Mutations in a minibinder designed against PurS

The target was PurS, a subunit of phosphoribosylformylglycinamidine synthase from a Chloroflexota bacterium: MRRASSALRGANCCAPGPADVPRYKAEIHVTLKRTVNDPQGLTIKGGLHSLGYAGVDAVRAGKYIEVWLDAPDEADAASQVDAMCDQLLANPVIEDYRFSVADGERRKESSHGTRDV

The starting binder had 80 residues: QNYFTEEMKEHIRKLFEEGAKKRGMSKKQLNAMVKLEEAYKKYYEEQLKLAGNDRPKRAIYSDEIEFYSFIIRQLKKLAQ

The two are predicted to dock like this:
């Protein structure tokens, strides 16, 4: 009987630490509920009108949060992320959230972006 | 211009009154949410300092600071 876990470990992840617990990345979007007016969005709309974008009818701004976590599988990672959003990352009185979870690989924090020098 | 109007504040107060009565948010959860909102407010306060004389950016950051200050007050009321 072949071990399915050995095939996953054969994928050769470069992450440090224990290789026996998978790592996931959650991409989380938090926005004000549709029934709550968005003051930041209104301020941005005003700024865009001042710059000549008179056709802008509405702007909604929100928060984007990335969470990396160790979890036994994707379903468990999603359950933990849902709880994080419900308990802390989103205010359930005035905000909604949505997220996705995928296999996570640690990014280098300093290698983003392009610099024109 | 201030886009965080008294009408918006009243709507949010009503949502807090209704939502708080329906939810059993613990004092521990509410205090954690306050700390998170305070971190967001602090971020915008730093951005405001960095904006200098950029009027569009200053307007955005000032409105965010006022919004977060208001939300923090609502959360602290619930935590009492």

The site included a target helix carrying Pro39, Gln40 and Thr43, another carrying Gln87 and Leu88, and a loop presenting the nonpolar Pro92, Val93 and Ile94. All structures and binding effects here are computed estimates that would need testing in the laboratory. Each trial was compared with the template, the best design up to that point. Residues below are the binder's unless identified as the target's.

Trial 1 altered the binder with valine in place of Gln29, and its predicted grip loosened. Gln29, in helix 2, had rested against target Gln87, which a short, nonpolar valine might struggle to reach. The variant could not be placed reliably on the target, so this remained an inference.

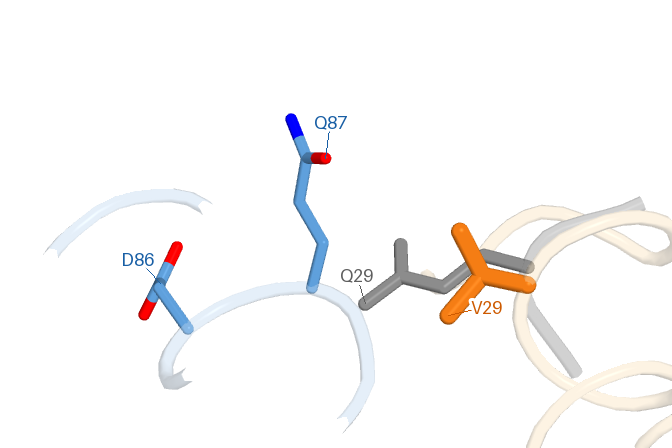
Valine (orange) in place of Gln29 (gray), with target Asp86 and Gln87 (blue). Here and below, any dashes link polar atoms that lie close in one sampled model; the text follows the consensus of the predictions, so the two can differ.

Swapped into the template in trial 2, leucine in place of Tyr3 and serine in place of Glu64 hardly altered predicted binding. In the opening loop, leucine covered target Leu42 and Thr43 as tyrosine had. In helix 3, serine removed a negative charge near target Asp38 but only grazed target Gln40, which gained a hydrogen bond from Tyr44. Gains and losses may have cancelled, and neither mutation was kept.

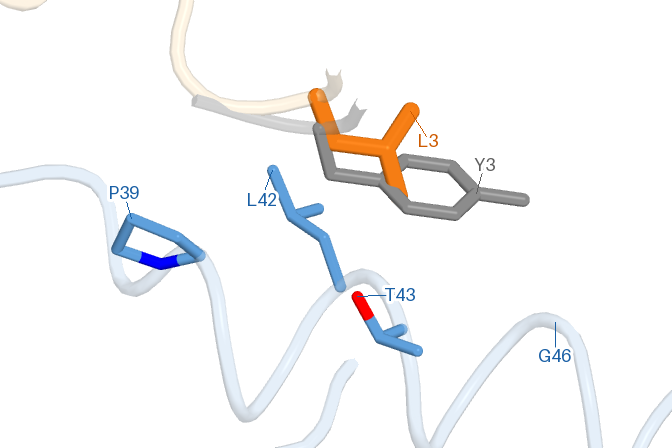
Leucine in place of Tyr3, with target Pro39, Leu42, Thr43 and Gly46.

In trial 3, arginine in place of Leu75 amounted to a large downgrade in predicted binding. Leu75, in helix 3, had only brushed target Asn91, too little to explain the loss, and the variant's placement was uncertain. The charge may have disturbed the binder's own packing.

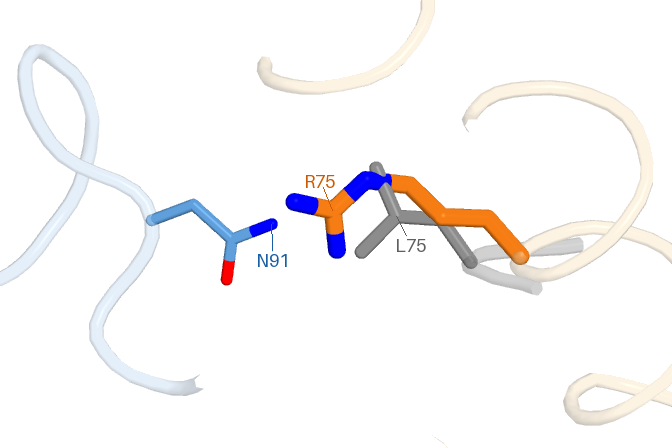
Arginine in place of Leu75, with target Asn91.

Once trial 4 put lysine in place of Met25, the binder was predicted to bind more loosely. This loop methionine had lightly touched target Pro92 and Val93. No dependable model of the complex emerged, but lysine plausibly suited that nonpolar patch less well.

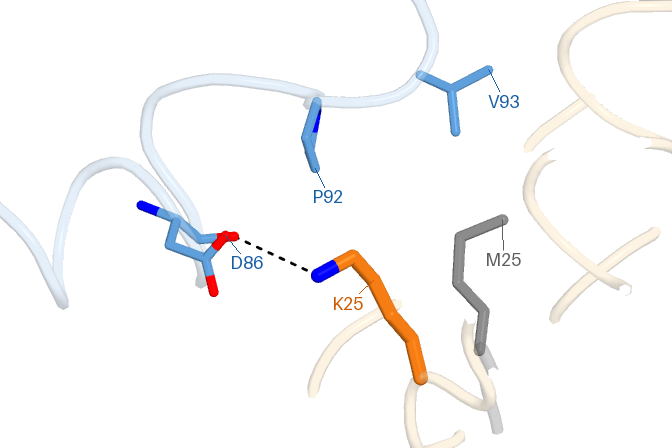
Lysine in place of Met25, with target Asp86, Pro92 and Val93.

In trial 5, the predicted affinity with arginine in place of Phe4 trailed the template's. Phe4, in the opening loop, had lain against target Pro39, and aromatic rings pair well with proline. Losing that pairing was a likely cause, although the variant's position on the target was unclear.

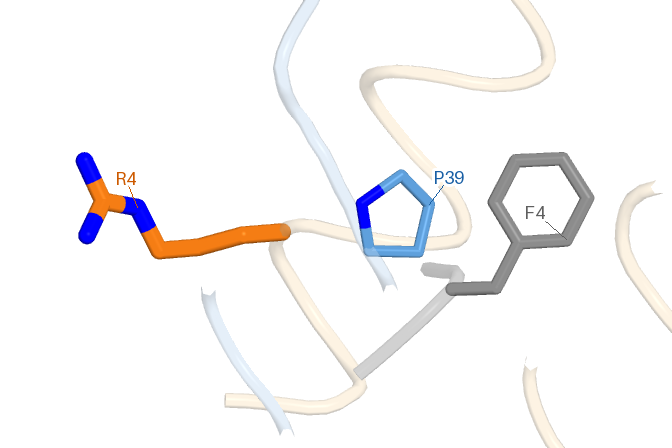
Arginine in place of Phe4, overlaid on the earlier design's pose, with target Pro39.

What threonine in place of Asp63 did in trial 6 was boost predicted binding greatly. Aspartate, in helix 3, had hydrogen-bonded to target Thr43. Threonine kept that bond and also nestled against target Pro39 and Thr43. Its hydroxyl and methyl groups apparently served both the polar and nonpolar parts of this spot, without the cost of burying a charge. Thr63 joined the template.

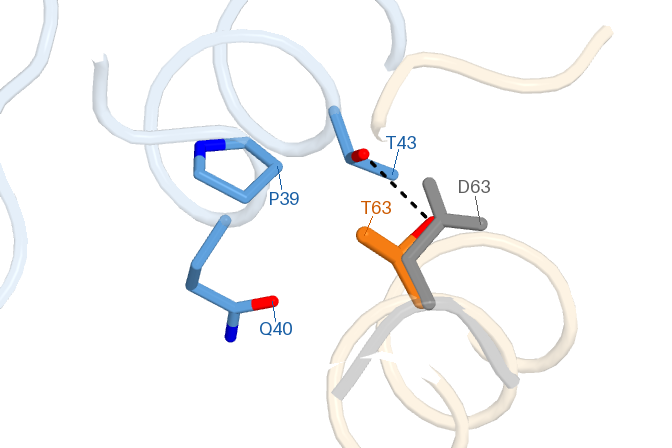
Threonine in place of Asp63, with target Pro39, Gln40 and Thr43.

Trial 7 altered helix 2 with leucine in place of Gln29 and serine in place of Met33, and the modelled grip loosened sharply. Gln29 had hydrogen-bonded to the backbone of target Gln87, which leucine's side chain cannot do. Met33 had lain across target Leu88 and Asn91, whereas serine only skimmed target Gln87 and Leu88. Met25 and Phe67 also lost contacts, and neither mutation could be blamed alone.

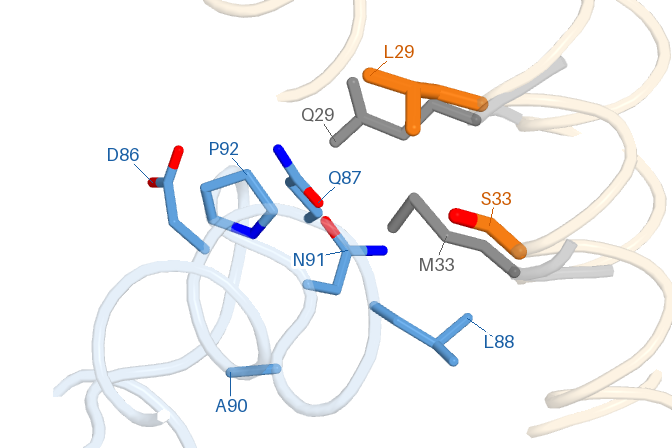
Leucine in place of Gln29 and serine in place of Met33, with target Gln87, Leu88 and Asn91.

Introduced into the template in trial 8, serine in place of Met33 and serine in place of Phe67 severely impaired predicted binding. Phe67, in helix 3, had spanned target Leu32 and Pro39, while serine scarcely reached the proline. Position 33 again lost its packing, and Gln29 lost its hydrogen bond. Removing two large nonpolar side chains probably left the interface poorly filled.

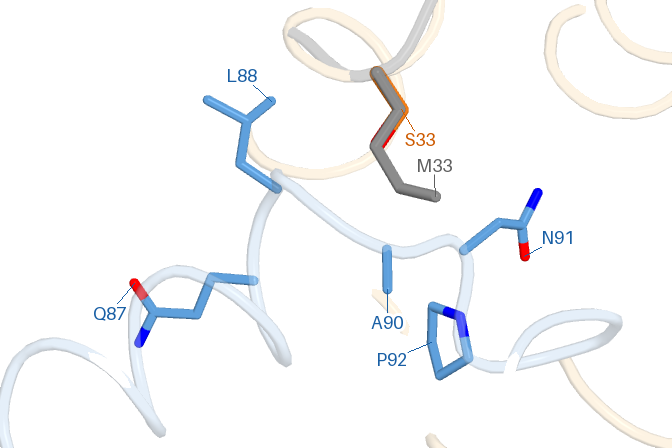
Serine in place of Met33, with target Gln87, Leu88 and Asn91.

In trial 9, phenylalanine in place of Glu6 and serine in place of Leu15, both in helix 1, were a predicted downgrade. Position 6 had no stable target contact before or after. Leu15 had grazed target Val36, Val93 and Ile94, but serine grazed only target Val93. Ile60 gained contact with target Gln40, while Thr63 lost its packing against target Thr43. Reduced nonpolar cover may have mattered, though the mutations were not tested separately.

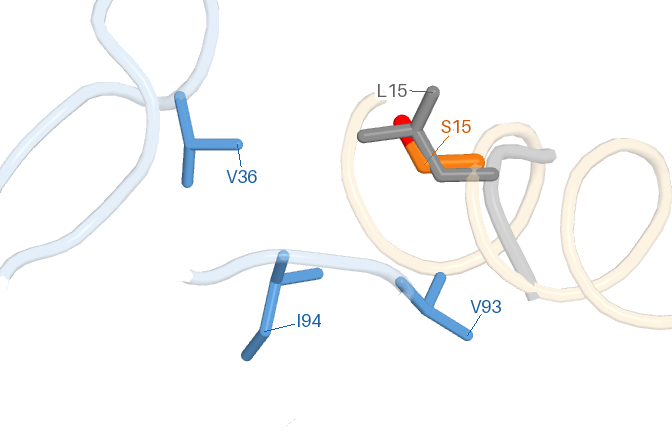
Serine in place of Leu15, with target Val36, Val93 and Ile94.

Once trial 10 put aspartate in place of both Ala59 and Phe67 in helix 3, the binder was expected to bind far more loosely. Ala59 had only just reached target Thr43, while Phe67 had covered the nonpolar target Leu32 and Pro39, an unlikely home for a charge. The variant gave no trustworthy arrangement against which to check this reading.

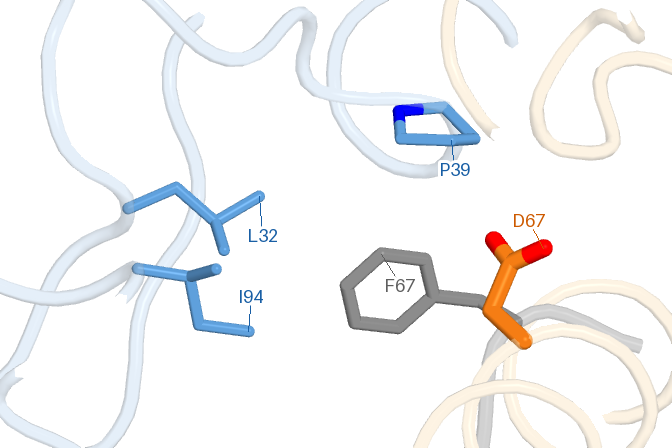
Aspartate in place of Phe67, with target Leu32, Pro39 and Ile94.

In trial 11, the computed affinity with aspartate in place of Pro56 roughly equalled the template's. Proline, in helix 3, had brushed target Gly47 and Ser50. Aspartate sat against the former and hydrogen-bonded to the latter, perhaps merely replacing bonds to water. Proline stayed.

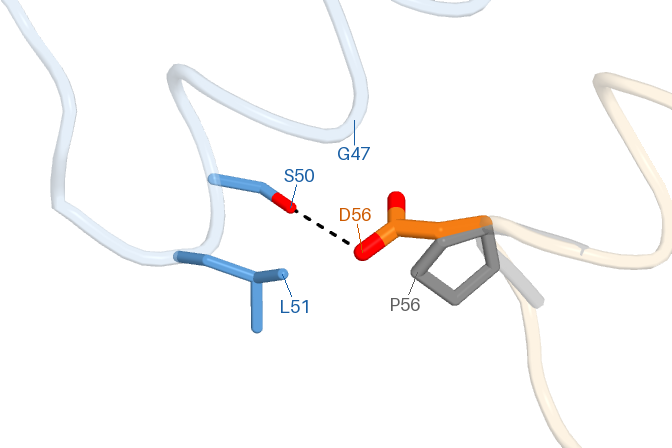
Aspartate in place of Pro56, with target Gly47, Ser50 and Leu51.

What glutamate in place of Gly19 and serine in place of Glu64 did in trial 12 was boost predicted binding. Gly19, in helix 1, had made no lasting target contact, whereas glutamate leaned on target Val93, presumably through its methylene groups. Position 64 traded packing against target Gln40 for a hydrogen bond to it. Tyr44 also bonded to that glutamine, and Tyr68 met target Lys63. The credit could not be divided, and both mutations entered the template.

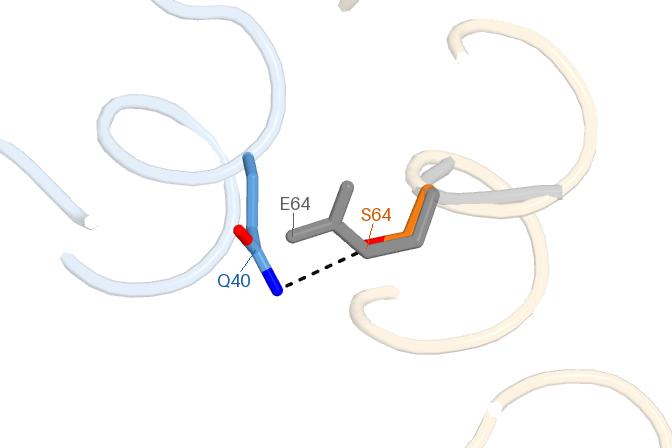
Serine in place of Glu64, with target Gln40.

Trial 13 altered the binder with histidine in place of Pro56, and its predicted grip stayed much as it was. Where proline had made only light contact, histidine rested on target Gly47 and Leu51 and hydrogen-bonded to target Ser50. Met8 also reached target Leu42. Extra contacts again brought no clear benefit, so proline remained.

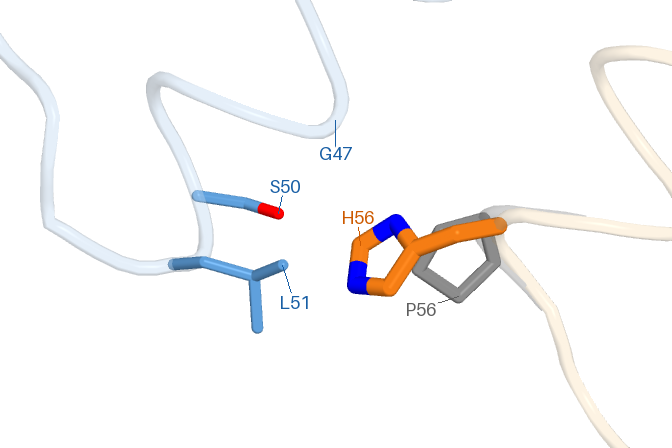
Histidine in place of Pro56, with target Gly47, Ser50 and Leu51.

Swapped into the template in trial 14, serine in place of Phe4 greatly impaired modelled binding. Its contact with target Pro39 vanished, and neighbouring Tyr3 came away from target Leu42 and Thr43, although Ile60 gained contact with target Gln40. Together with trial 5, this suggested that the ring anchored the opening loop.

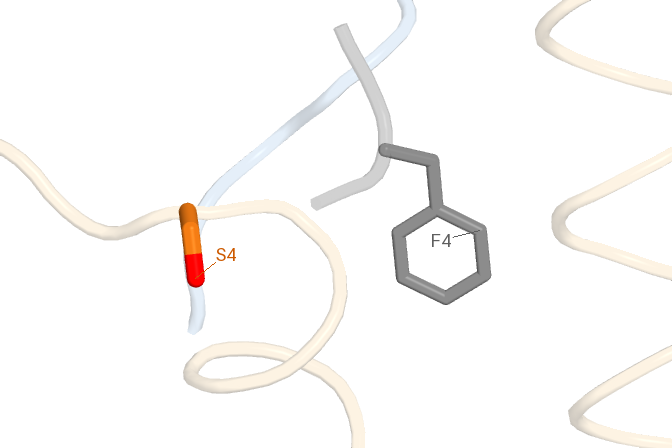
Serine in place of Phe4, with the old binder overlaid on the new pose and no target residue near enough to draw.

In trial 15, aspartate in place of Glu37 was an upgrade to predicted binding. Glu37, in helix 2, had formed a salt bridge with target Lys63 but also lay near the like-charged target Glu95. The shorter aspartate made no persistent target contact, and Tyr68 left target Lys63. Relief from repulsion may have outweighed these losses. Asp37 was carried forward.

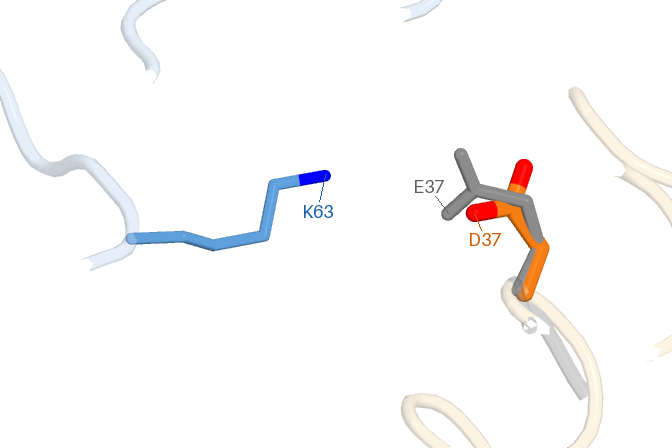
Aspartate in place of Glu37, with target Lys63.

Once trial 16 put isoleucine in place of Met33 and glutamate in place of Ser64, the binder was predicted to bind about as before. Isoleucine kept the contact with target Leu88 but not Asn91. Glutamate hydrogen-bonded to target Gln40, as serine had, and also lay against it. Both positions seemed tolerant, though opposing effects could have cancelled. Neither mutation was retained.

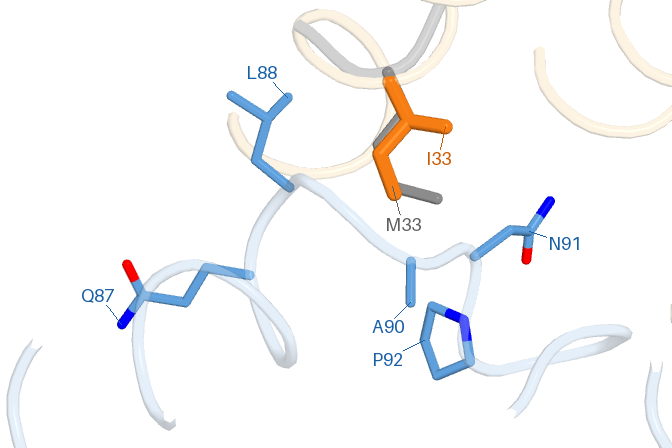
Isoleucine in place of Met33, with target Gln87, Leu88 and Asn91.

In trial 17, the predicted affinity with phenylalanine in place of Met25 about matched the template's. Methionine had rested on target Pro92, and the ring reached target Val93 as well. Either nonpolar side chain apparently sufficed, and methionine stayed.

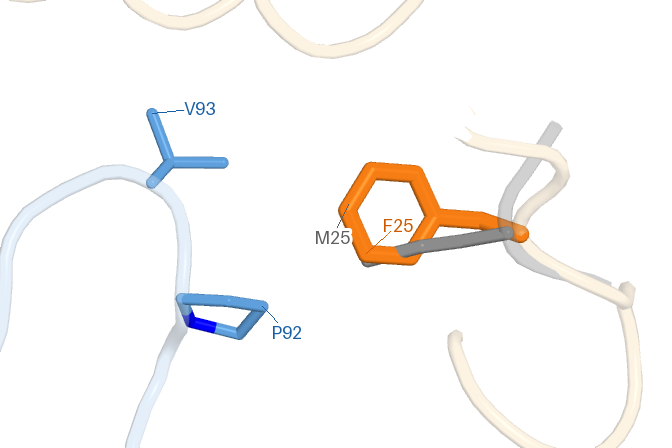
Phenylalanine in place of Met25, with target Pro92 and Val93.

The best design was that of trial 15, carrying Glu19, Asp37, Thr63 and Ser64. It had a confidently modelled interface and was predicted to bind far better than the start: QNYFTEEMKEHIRKLFEEEAKKRGMSKKQLNAMVKLDEAYKKYYEEQLKLAGNDRPKRAIYSTSIEFYSFIIRQLKKLAQ

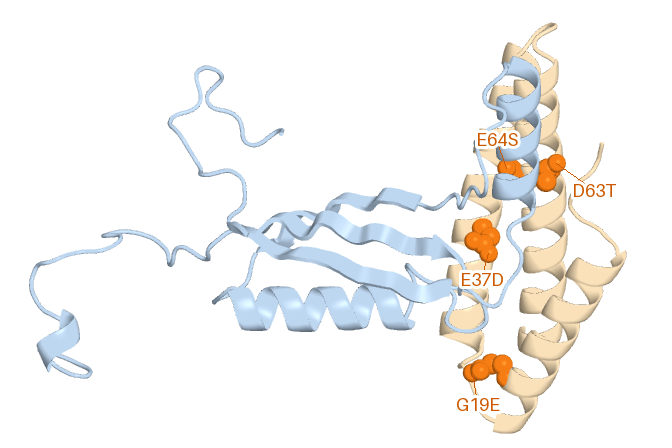
The final complex, with the target pale blue, the binder pale orange and side chains that differ from the start as orange spheres.

The predictions favored nonpolar cover around target Pro39, supplied by Phe4, Thr63 and probably Phe67, which was changed only alongside other mutations. At position 63 they preferred a neutral side chain that could both pack and hydrogen-bond to target Thr43. Near target Gln87 and Leu88 they favored glutamine at 29 and, less certainly, a sizeable nonpolar residue at 33. Methionine or phenylalanine suited position 25 beside target Pro92, and Glu19 and Ser64 helped as a pair, while added contacts at 56 earned little. The predictions argued against serine or arginine at 4, lysine at 25, arginine at 75, and an acid at 37 long enough to approach target Glu95.